Designing an antibody Fv against a Streptomyces carrier domain

A site that mixes exposed leucine and methionine with carboxylates and small hydroxyl groups poses a chemical problem: a binder has to cover the nonpolar surface while paying for any water it strips from the polar groups alongside. Here that site belongs to a carrier domain-containing protein from Streptomyces, and the binder is an antibody Fv. All structures and binding effects described here are computed, and none is measured.

Target sequence: MTTHVDEARADLAAKVIRSLEVVLRKDLAEATAQTKLFEELGLDSTSVLELLMTLEDDHGIEIDPETLEPEHLETVGAVCAFIEASAGPGAAG

Starting design: VH: EVQLVQSGAEVKKPGSSVKVSCKASGGSFRLSEFSWVRQAPGQGLEWMGGIIPLLDSINYAQKFQGRVTITADESTSTAYMELSSLRSEDTAVYYCARIAYLSKQSAVSWGQGTLVTVSS VL: NFMLTQPHSVSESPGKTVTISCTRSSGSIGDFFVYWYQQRPGSAPTTVIYRDDQRPSGVPDRFSGSIDSSSNSASLTISGLKTEDEADYYCQSSGDSADHLVFGGGTKLTVL

The two are predicted to dock like this:
């Protein structure tokens, strides 16, 4: 079935949520893949750059700046999907 | 290899405006924050405002609200700062600074500065 | 808004260690990233520390940054001082809204 895909996506979402907690200085225990970064979490434009740097520094996740678009930052799930689409096997590692 | 090259020094009369350019090369122009920072003679650094082109996000320091306009042109990879209603106290070196998403290389790069002199 | 207070000047001999403090007047220093800039006379600033304690490529590991939440301050520490370290040093952090960047007043480092 899709259990391994679900686990990989859940692991990535946890890393994204953890990085958001670092940048926002908040617990985000209720965050899900549908959580909106700007409207619900109050992420501001300046903090976007801090999020991307945090993903790399803490979790080894590199973002391709030439393919990133604003819609990739709408929700936690959109960030995860962008990371998965941008990377080969093991990128979340 | 992130570089910021600013336009040349200007001499302006009180009441006029100045527009300083900041041409960026290397890194992603869109995924950058471009800040404008000035330094009056013998003084420290003072933030004026900034722009993130990807998000069309523009912020101004409260002191300069209404006098400063910051823009970016993605097609030429150039950020601009325009300061209006110039006074002698606006005499300063004006810097652009870039916070770019770059792995662990320089997180902030600075332009060479643009001297703006406001005198009669 | 808030202020970042730095000593006006510090001095130390070559080979020794100096620490430059940066104290935040309101809000928690630990809630916002701190950056440190070096400015030599007649030159543009350059970044020596970003995100509290990270060094850009090309900055020697004798430059280090730290945060002390109990004193609500950040510090830049330069060990093994060299004469070329003589410069002005500025800390920078954000306000309660991320729209507001604030610089410290600057510290003149003299290497005797």
């Amino acid at each position: 079935m899709t259990t391994h895909v679900d686990e990989a996506r859940a692991d990535l979402a946890a890393k994204v949520i953890r990085s958001l907690e670092v940048v926002l200085r908040k617990d985000l225990a209720e965050a899900t893949a549908q959580t909106k970064l700007f409207e619900e979490l109050g992420l501001d434009s300046t903090s976007v750059l801090e999020l991307l740097m945090t993903l790399e520094d803490d979790h080894g996740i590199e973002i391709d700046p030439e393919t990133l678009e604003p819609e990739h930052l709408e929700t936690v799930g959109a960030v995860c999907a962008f990371i998965e689409a941008s990377a080969g096997p093991g990128a979340a590692g | 290899e992130v570089q910021l090259v600013q336009s040349g020094a200007e001499v302006k009369k009180p009441g006029s405006s100045v527009k300083v350019s900041c041409k960026a090369s290397g890194g992603s122009f869109r995924l950058s924050e471009f800040s404008w920072v000035r330094q009056a003679p013998g003084q420290g650094l003072e933030w004026m405002g900034g722009i993130i082109p990807l998000l069309d996000s523009i912020n101004y320091a409260q002191k300069f609200q209404g006098r400063v306009t910051i823009t970016a042109d993605e097609s030429t990879s150039t950020a601009y700062m325009e300061l209006s209603s110039l006074r002698s106290e606006d005499t300063a070196v004006y810097y652009c600074a870039r916070i770019a998403y770059l792995s662990k290389q320089s997180a902030v790069s600075w332009g060479q500065g643009t001297l703006v002199t406001v005198s009669s | 808004n808030f202020m970042l207070t730095q000593p006006h000047s510090v001095s130390e001999s070559p080979g020794k260690t100096v620490t430059i403090s940066c104290t935040r007047s309101s809000g928690s220093i630990g809630d916002f990233f701190v950056y440190w800039y070096q400015q030599r006379p007649g030159s543009a600033p350059t970044t020596v520390i970003y995100r509290d304690d990270q060094r850009p490529s090309g900055v020697p590991d004798r430059f280090s940054g730290s945060i002390d939440s109990s004193s609500n301050s950040a510090s830049l520490t330069i060990s093994g001082l060299k004469t070329e370290d003589e410069a002005d040093y500025y800390c920078q952090s954000s306000g309660d809204s991320a729209d507001h960047l604030v610089f410290g007043g600057g510290t003149k480092l003299t290497v005797l």

H: and L: mark the binder's heavy and light chains, and residues without a prefix are the target's. Numbering is sequential along each chain and follows no antibody scheme.

At the start, H:Leu31 and H:Tyr101 cover the nonpolar stretch around Leu52, H:Arg30 pairs with Glu69, and CDR-H2 lies over Ser45 and Pro70. The light chain meets Arg25, Glu50 and Asp57.

The first candidate, L:p.Tyr35Ala, is predicted to make no real difference. This CDR-L1 tyrosine gives up its hydrogen bond to Glu50, while L:Phe33 finds Arg25 and L:Asp99 bonds to Ser45, which may compensate. The starting design stays.

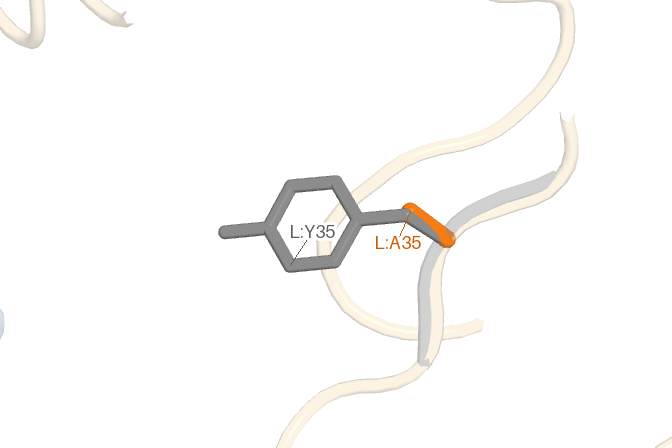
L:p.Tyr35Ala with the old binder laid onto the new pose, old side chain gray and new orange; target residues, blue in close-ups, are too distant to appear here. Each close-up shows one of several predicted models, with close polar atoms joined by dashes; the text goes by what most predictions agree on, which may be fewer bonds.

H:p.Tyr101Val/L:p.Ala98Phe is computed to be neutral as well. In CDR-H3, valine keeps Leu52 and reaches Leu49, but loses the tyrosine's packing against Met53 and Ile63 and its hydrogen bonds to Glu56 and the Ile63 backbone. The CDR-L3 phenylalanine only grazes Asp44. Neither swap is kept.

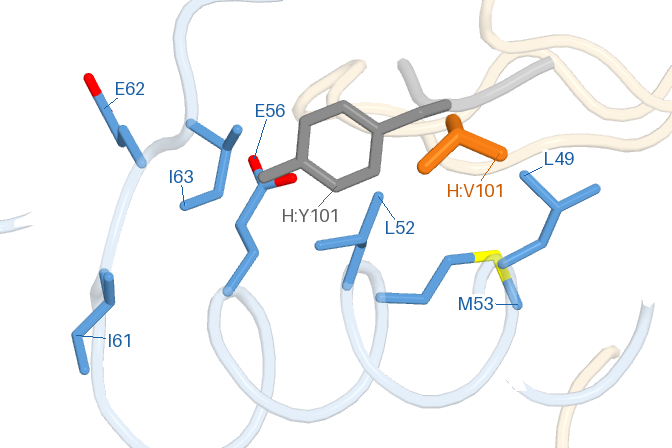
H:p.Tyr101Val among Leu49, Leu52, Met53, Glu56 and Ile63.

H:p.Ser103Arg/H:p.Ser106Arg brings a predicted gain. These CDR-H3 serines hardly engage the target, whereas H:Arg103 forms a salt bridge with Asp64, and H:Arg106 lies against Met53 and pairs with Asp57. Length and positive charge plausibly suit this acidic rim, though neither swap can be credited alone. This becomes the best design so far.

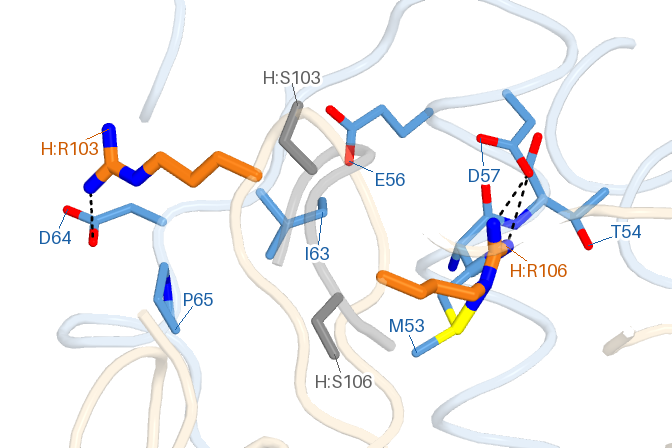
H:p.Ser103Arg/H:p.Ser106Arg with Met53, Glu56, Asp57 and Asp64.

H:p.Leu55Asp/H:p.Lys104Ala is computed to be unfavorable and is dropped. In CDR-H2, the leucine's contacts with Ser45, Val48 and Pro70 give way to a hydrogen bond with Ser45, and CDR-H3 loses a backbone hydrogen bond from H:Lys104 to Glu56. Both swaps also make the binder more negative against an acidic surface, so either could be responsible.

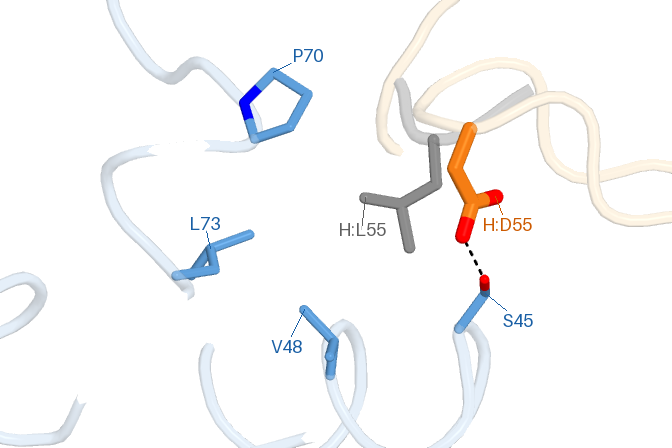
H:p.Leu55Asp beside Ser45, Val48, Pro70 and Leu73.

With H:p.Leu54Tyr/L:p.Arg51His comes a large predicted loss. Beforehand, H:Leu54 rests on Leu68 and Pro70, while L:Arg51 in CDR-L2 pairs with Glu50 and Asp57 and bonds to Thr54. The variant cannot be placed reliably on the target, so crowding by tyrosine and loss of charge with histidine remain conjectures. Both are discarded.

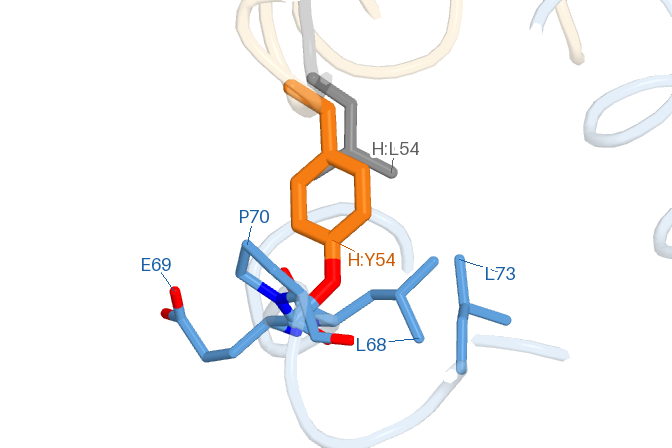
H:p.Leu54Tyr with Leu68, Glu69, Pro70 and Leu73.

H:p.Leu55Ile/L:p.Asp31Glu gives a predicted loss and is set aside. Isoleucine touches the same residues as leucine, and the CDR-L1 glutamate bonds to Arg25 through its backbone. Elsewhere H:Arg30 loses a hydrogen bond to the Pro65 backbone, but H:Arg103 gains a salt bridge with Glu62. The contacts offer no clear explanation.

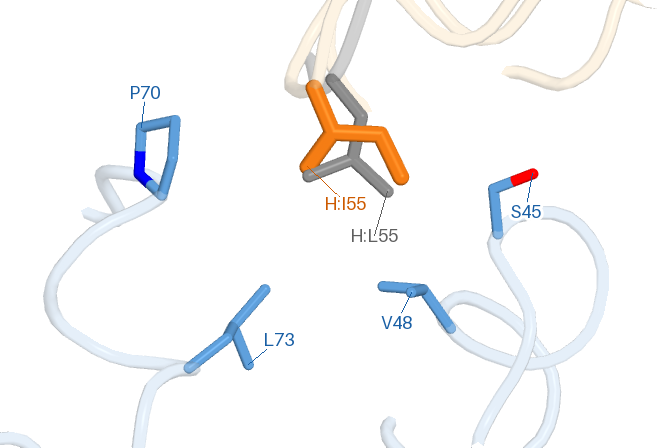
H:p.Leu55Ile beside Ser45, Val48, Pro70 and Leu73.

For H:p.Glu33Arg, the result is a large predicted gain. The CDR-H1 glutamate hydrogen-bonds to Thr46, whereas arginine simply rests against it. However, L:Ala98 and L:Asp99 in CDR-L3 now make hydrogen bonds with Thr46, although L:Arg51 lets go of Asp57. Reversing the charge probably eases repulsion from the acidic target and may let CDR-L3 settle closer. The swap joins the best design so far.

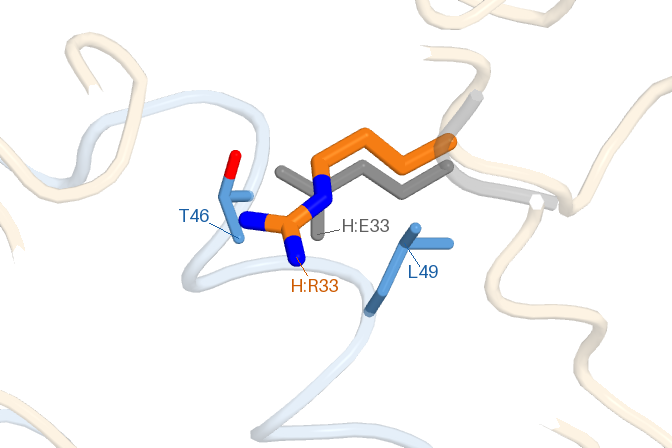
H:p.Glu33Arg next to Thr46 and Leu49.

H:p.Arg30Tyr, in the same loop, is computed to be strongly unfavorable. Arginine donates hydrogen bonds to the backbone of Pro65 and Leu68 and forms a salt bridge with Glu69, while tyrosine merely brushes this region. A neutral phenol apparently cannot replace a guanidinium that serves carbonyls and a carboxylate together, and the arginine stays.

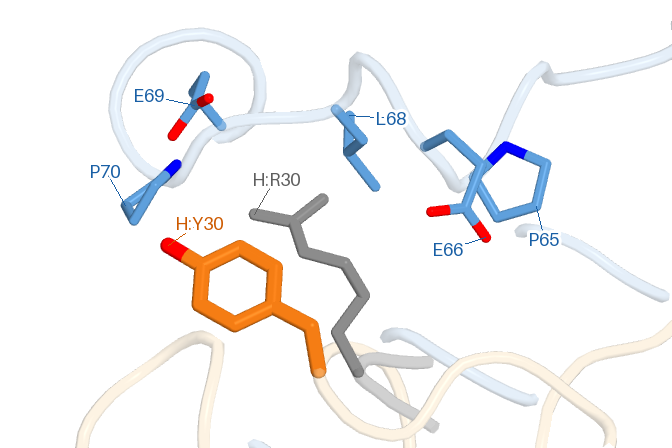
H:p.Arg30Tyr with Pro65, Leu68, Glu69 and Pro70.

The candidate H:p.Arg30Leu/L:p.Asp99Tyr shows a large predicted loss and is not kept. Leucine cannot supply the arginine's polar bonds, and the second swap removes an aspartate that hydrogen-bonds to Thr46 and to the backbone of Ser45 and Thr46. With no trustworthy model of the new complex, this pair cannot show which change matters more.

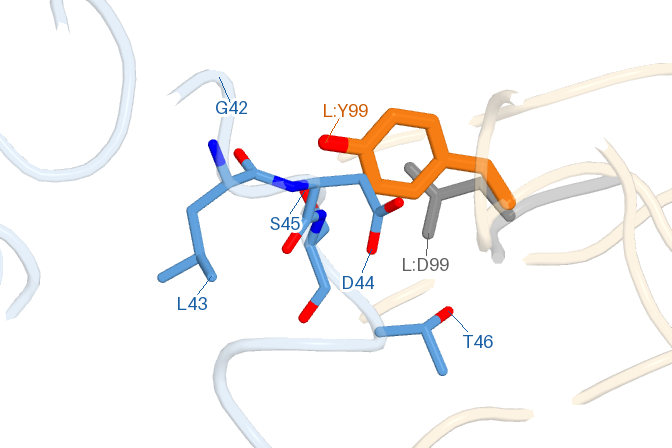
L:p.Asp99Tyr, with the variant laid onto the earlier design's pose, near Asp44, Ser45 and Thr46.

L:p.Ala98Ser/L:p.Asp99Tyr is computed to be strongly unfavorable too, and is dropped. The serine hydrogen-bonds to Asp44 and Thr46, but the tyrosine only leans on Thr46, with none of the aspartate's bonds. Since H:Arg30 is intact, suspicion falls on the tyrosine.

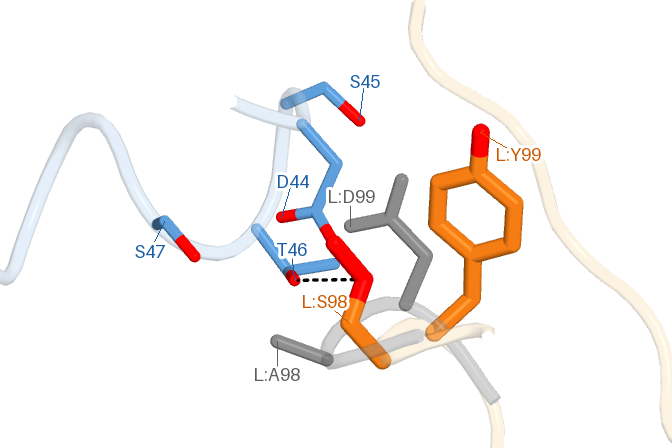
L:p.Ala98Ser/L:p.Asp99Tyr with Asp44, Ser45, Thr46 and Ser47.

L:p.Asp99Tyr alone produces a large predicted loss, so this swap suffices. The ring scarcely reaches Ser45 and Thr46, and L:Ala98 loses its packing against Thr46. Those target residues begin a helix, where free backbone amides welcome a compact carboxylate. Such capping seems to outweigh the repulsion from nearby Asp44, and the aspartate is retained.

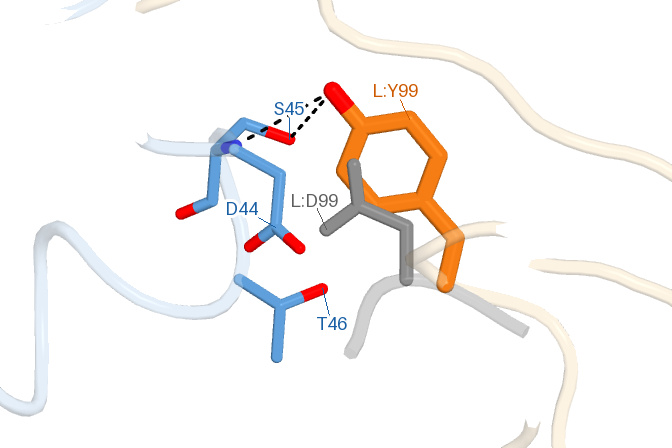
L:p.Asp99Tyr beside Asp44, Ser45 and Thr46.

H:p.Arg103Tyr/L:p.Phe33His leaves predicted binding about level and is not adopted. By now H:Arg103 only skims Glu56 and Glu62, so there may be little to lose, and tyrosine makes a backbone hydrogen bond to Glu56. In CDR-L1, histidine loosens the phenylalanine's contacts with Arg25 and Glu50.

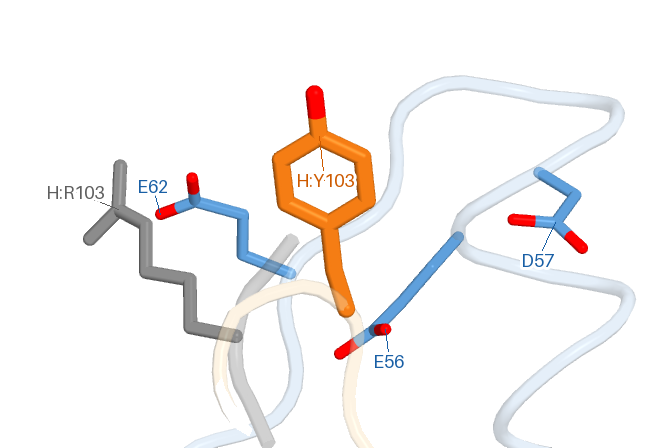
H:p.Arg103Tyr near Glu56, Asp57 and Glu62.

A predicted loss follows H:p.Arg106Trp/L:p.Asp99Glu, and neither swap is kept. Tryptophan spreads over Leu49, Glu50 and Met53 but forfeits the arginine's salt bridges with Glu56 and Asp57. Glutamate keeps the aspartate's charge yet loses its bonds to Ser45 and Thr46, perhaps because it is a methylene too long. Either change could account for the cost.

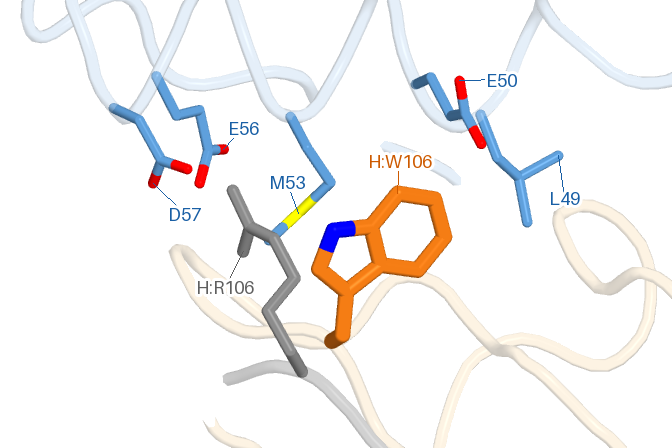
H:p.Arg106Trp with Leu49, Glu50, Met53, Glu56 and Asp57.

H:p.Leu31Val/L:p.Phe33Tyr is computed to be favorable and becomes the best design so far. The CDR-H1 valine keeps Pro65 but leaves Leu52 and Leu68, and the tyrosine keeps Glu50 but leaves Arg25. Meanwhile H:Leu54 reaches Glu69, and L:Arg51 switches its salt bridge from Glu50 to Asp57. The swapped residues' own contacts do not explain the gain, which may reflect a small reseating of the interface.

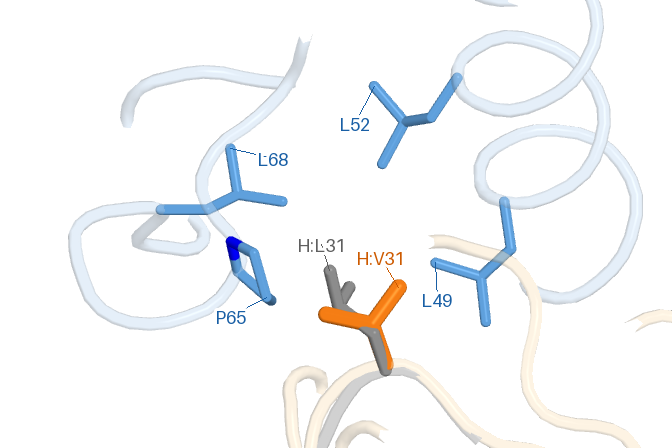
H:p.Leu31Val among Leu49, Leu52, Pro65 and Leu68.

H:p.Leu55Thr/L:p.Gly30Glu registers a predicted loss and is left behind. Threonine bonds to Ser45 but gives up Pro70. The CDR-L1 glutamate preserves the glycine's backbone bond to Arg25, although neighboring L:Asp31 loses its own. The shape of H:Leu55 may matter, but each replacement comes with a second swap.

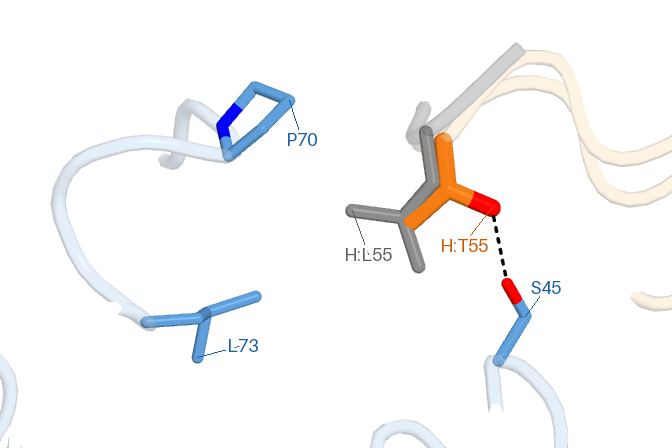
H:p.Leu55Thr beside Ser45, Pro70 and Leu73.

With H:p.Leu54Ile/L:p.Gly30Ser, the prediction is essentially unchanged, and the design stays as it is. Isoleucine still covers Leu68 and Pro70, though not Glu69, and serine maintains the backbone bond to Arg25. Both modest swaps seem to preserve what these positions contribute.

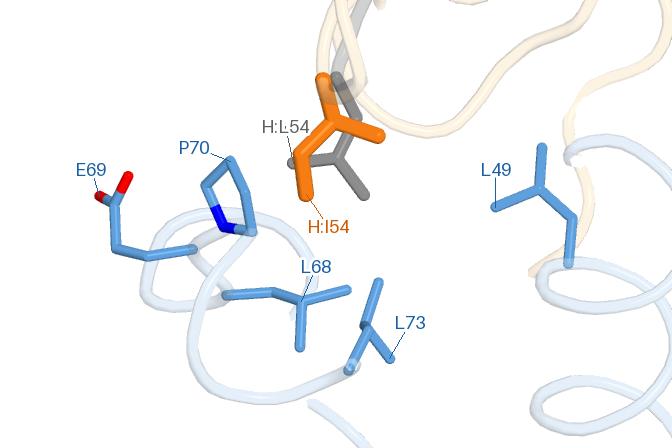
H:p.Leu54Ile with Leu49, Leu68, Glu69 and Pro70.

L:p.Tyr33Leu is computed to be neutral and is not carried forward. Leucine makes only glancing contact with Glu50, where the tyrosine rests, and L:Arg51 returns from Asp57 to Glu50. An aromatic ring appears dispensable here.

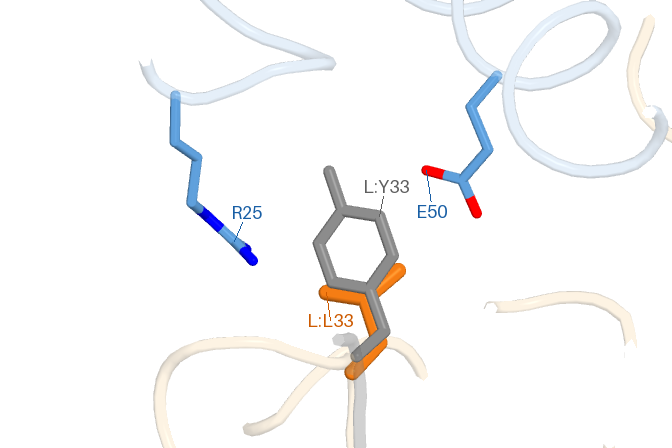
L:p.Tyr33Leu near Arg25 and Glu50.

The best design overall carries H:p.Leu31Val/H:p.Glu33Arg/H:p.Ser103Arg/H:p.Ser106Arg/L:p.Phe33Tyr. It represents a large predicted gain over the start, and its interface is modelled with confidence.

Final design: VH: EVQLVQSGAEVKKPGSSVKVSCKASGGSFRVSRFSWVRQAPGQGLEWMGGIIPLLDSINYAQKFQGRVTITADESTSTAYMELSSLRSEDTAVYYCARIAYLRKQRAVSWGQGTLVTVSS VL: NFMLTQPHSVSESPGKTVTISCTRSSGSIGDFYVYWYQQRPGSAPTTVIYRDDQRPSGVPDRFSGSIDSSSNSASLTISGLKTEDEADYYCQSSGDSADHLVFGGGTKLTVL

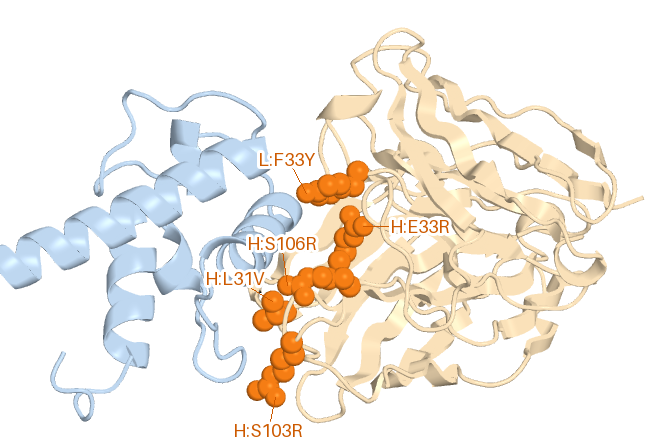
The whole final complex, with the target pale blue, the binder pale orange and side chains that differ from the start as orange spheres.

For this target, the predictions favor a nonpolar center bordered by arginines. H:Tyr101 and H:Leu102 cover Leu49, Leu52, Met53 and Ile63, and H:Val31 sits on Pro65. Beside Pro70 they favor aliphatic side chains, with leucine or isoleucine at H:54 and, on evidence from paired swaps, leucine at H:55. Around the edge, H:Arg30 holds Glu69 and the nearby backbone, H:Arg106 pairs with Glu56 and Asp57, and L:Arg51 also meets Asp57. Arginine in place of glutamate at H:33 gives the clearest predicted gain from a single swap, even without a salt bridge. Positive charge is not the whole answer, since the helix start at Ser45 and Thr46 is best served, among the residues tried, by aspartate at L:99.

The predictions leave some latitude at H:101, H:103, L:33 and L:35. They argue most clearly against tyrosine at H:30 or L:99, and more broadly against trading a well-placed charged group for aromatic bulk.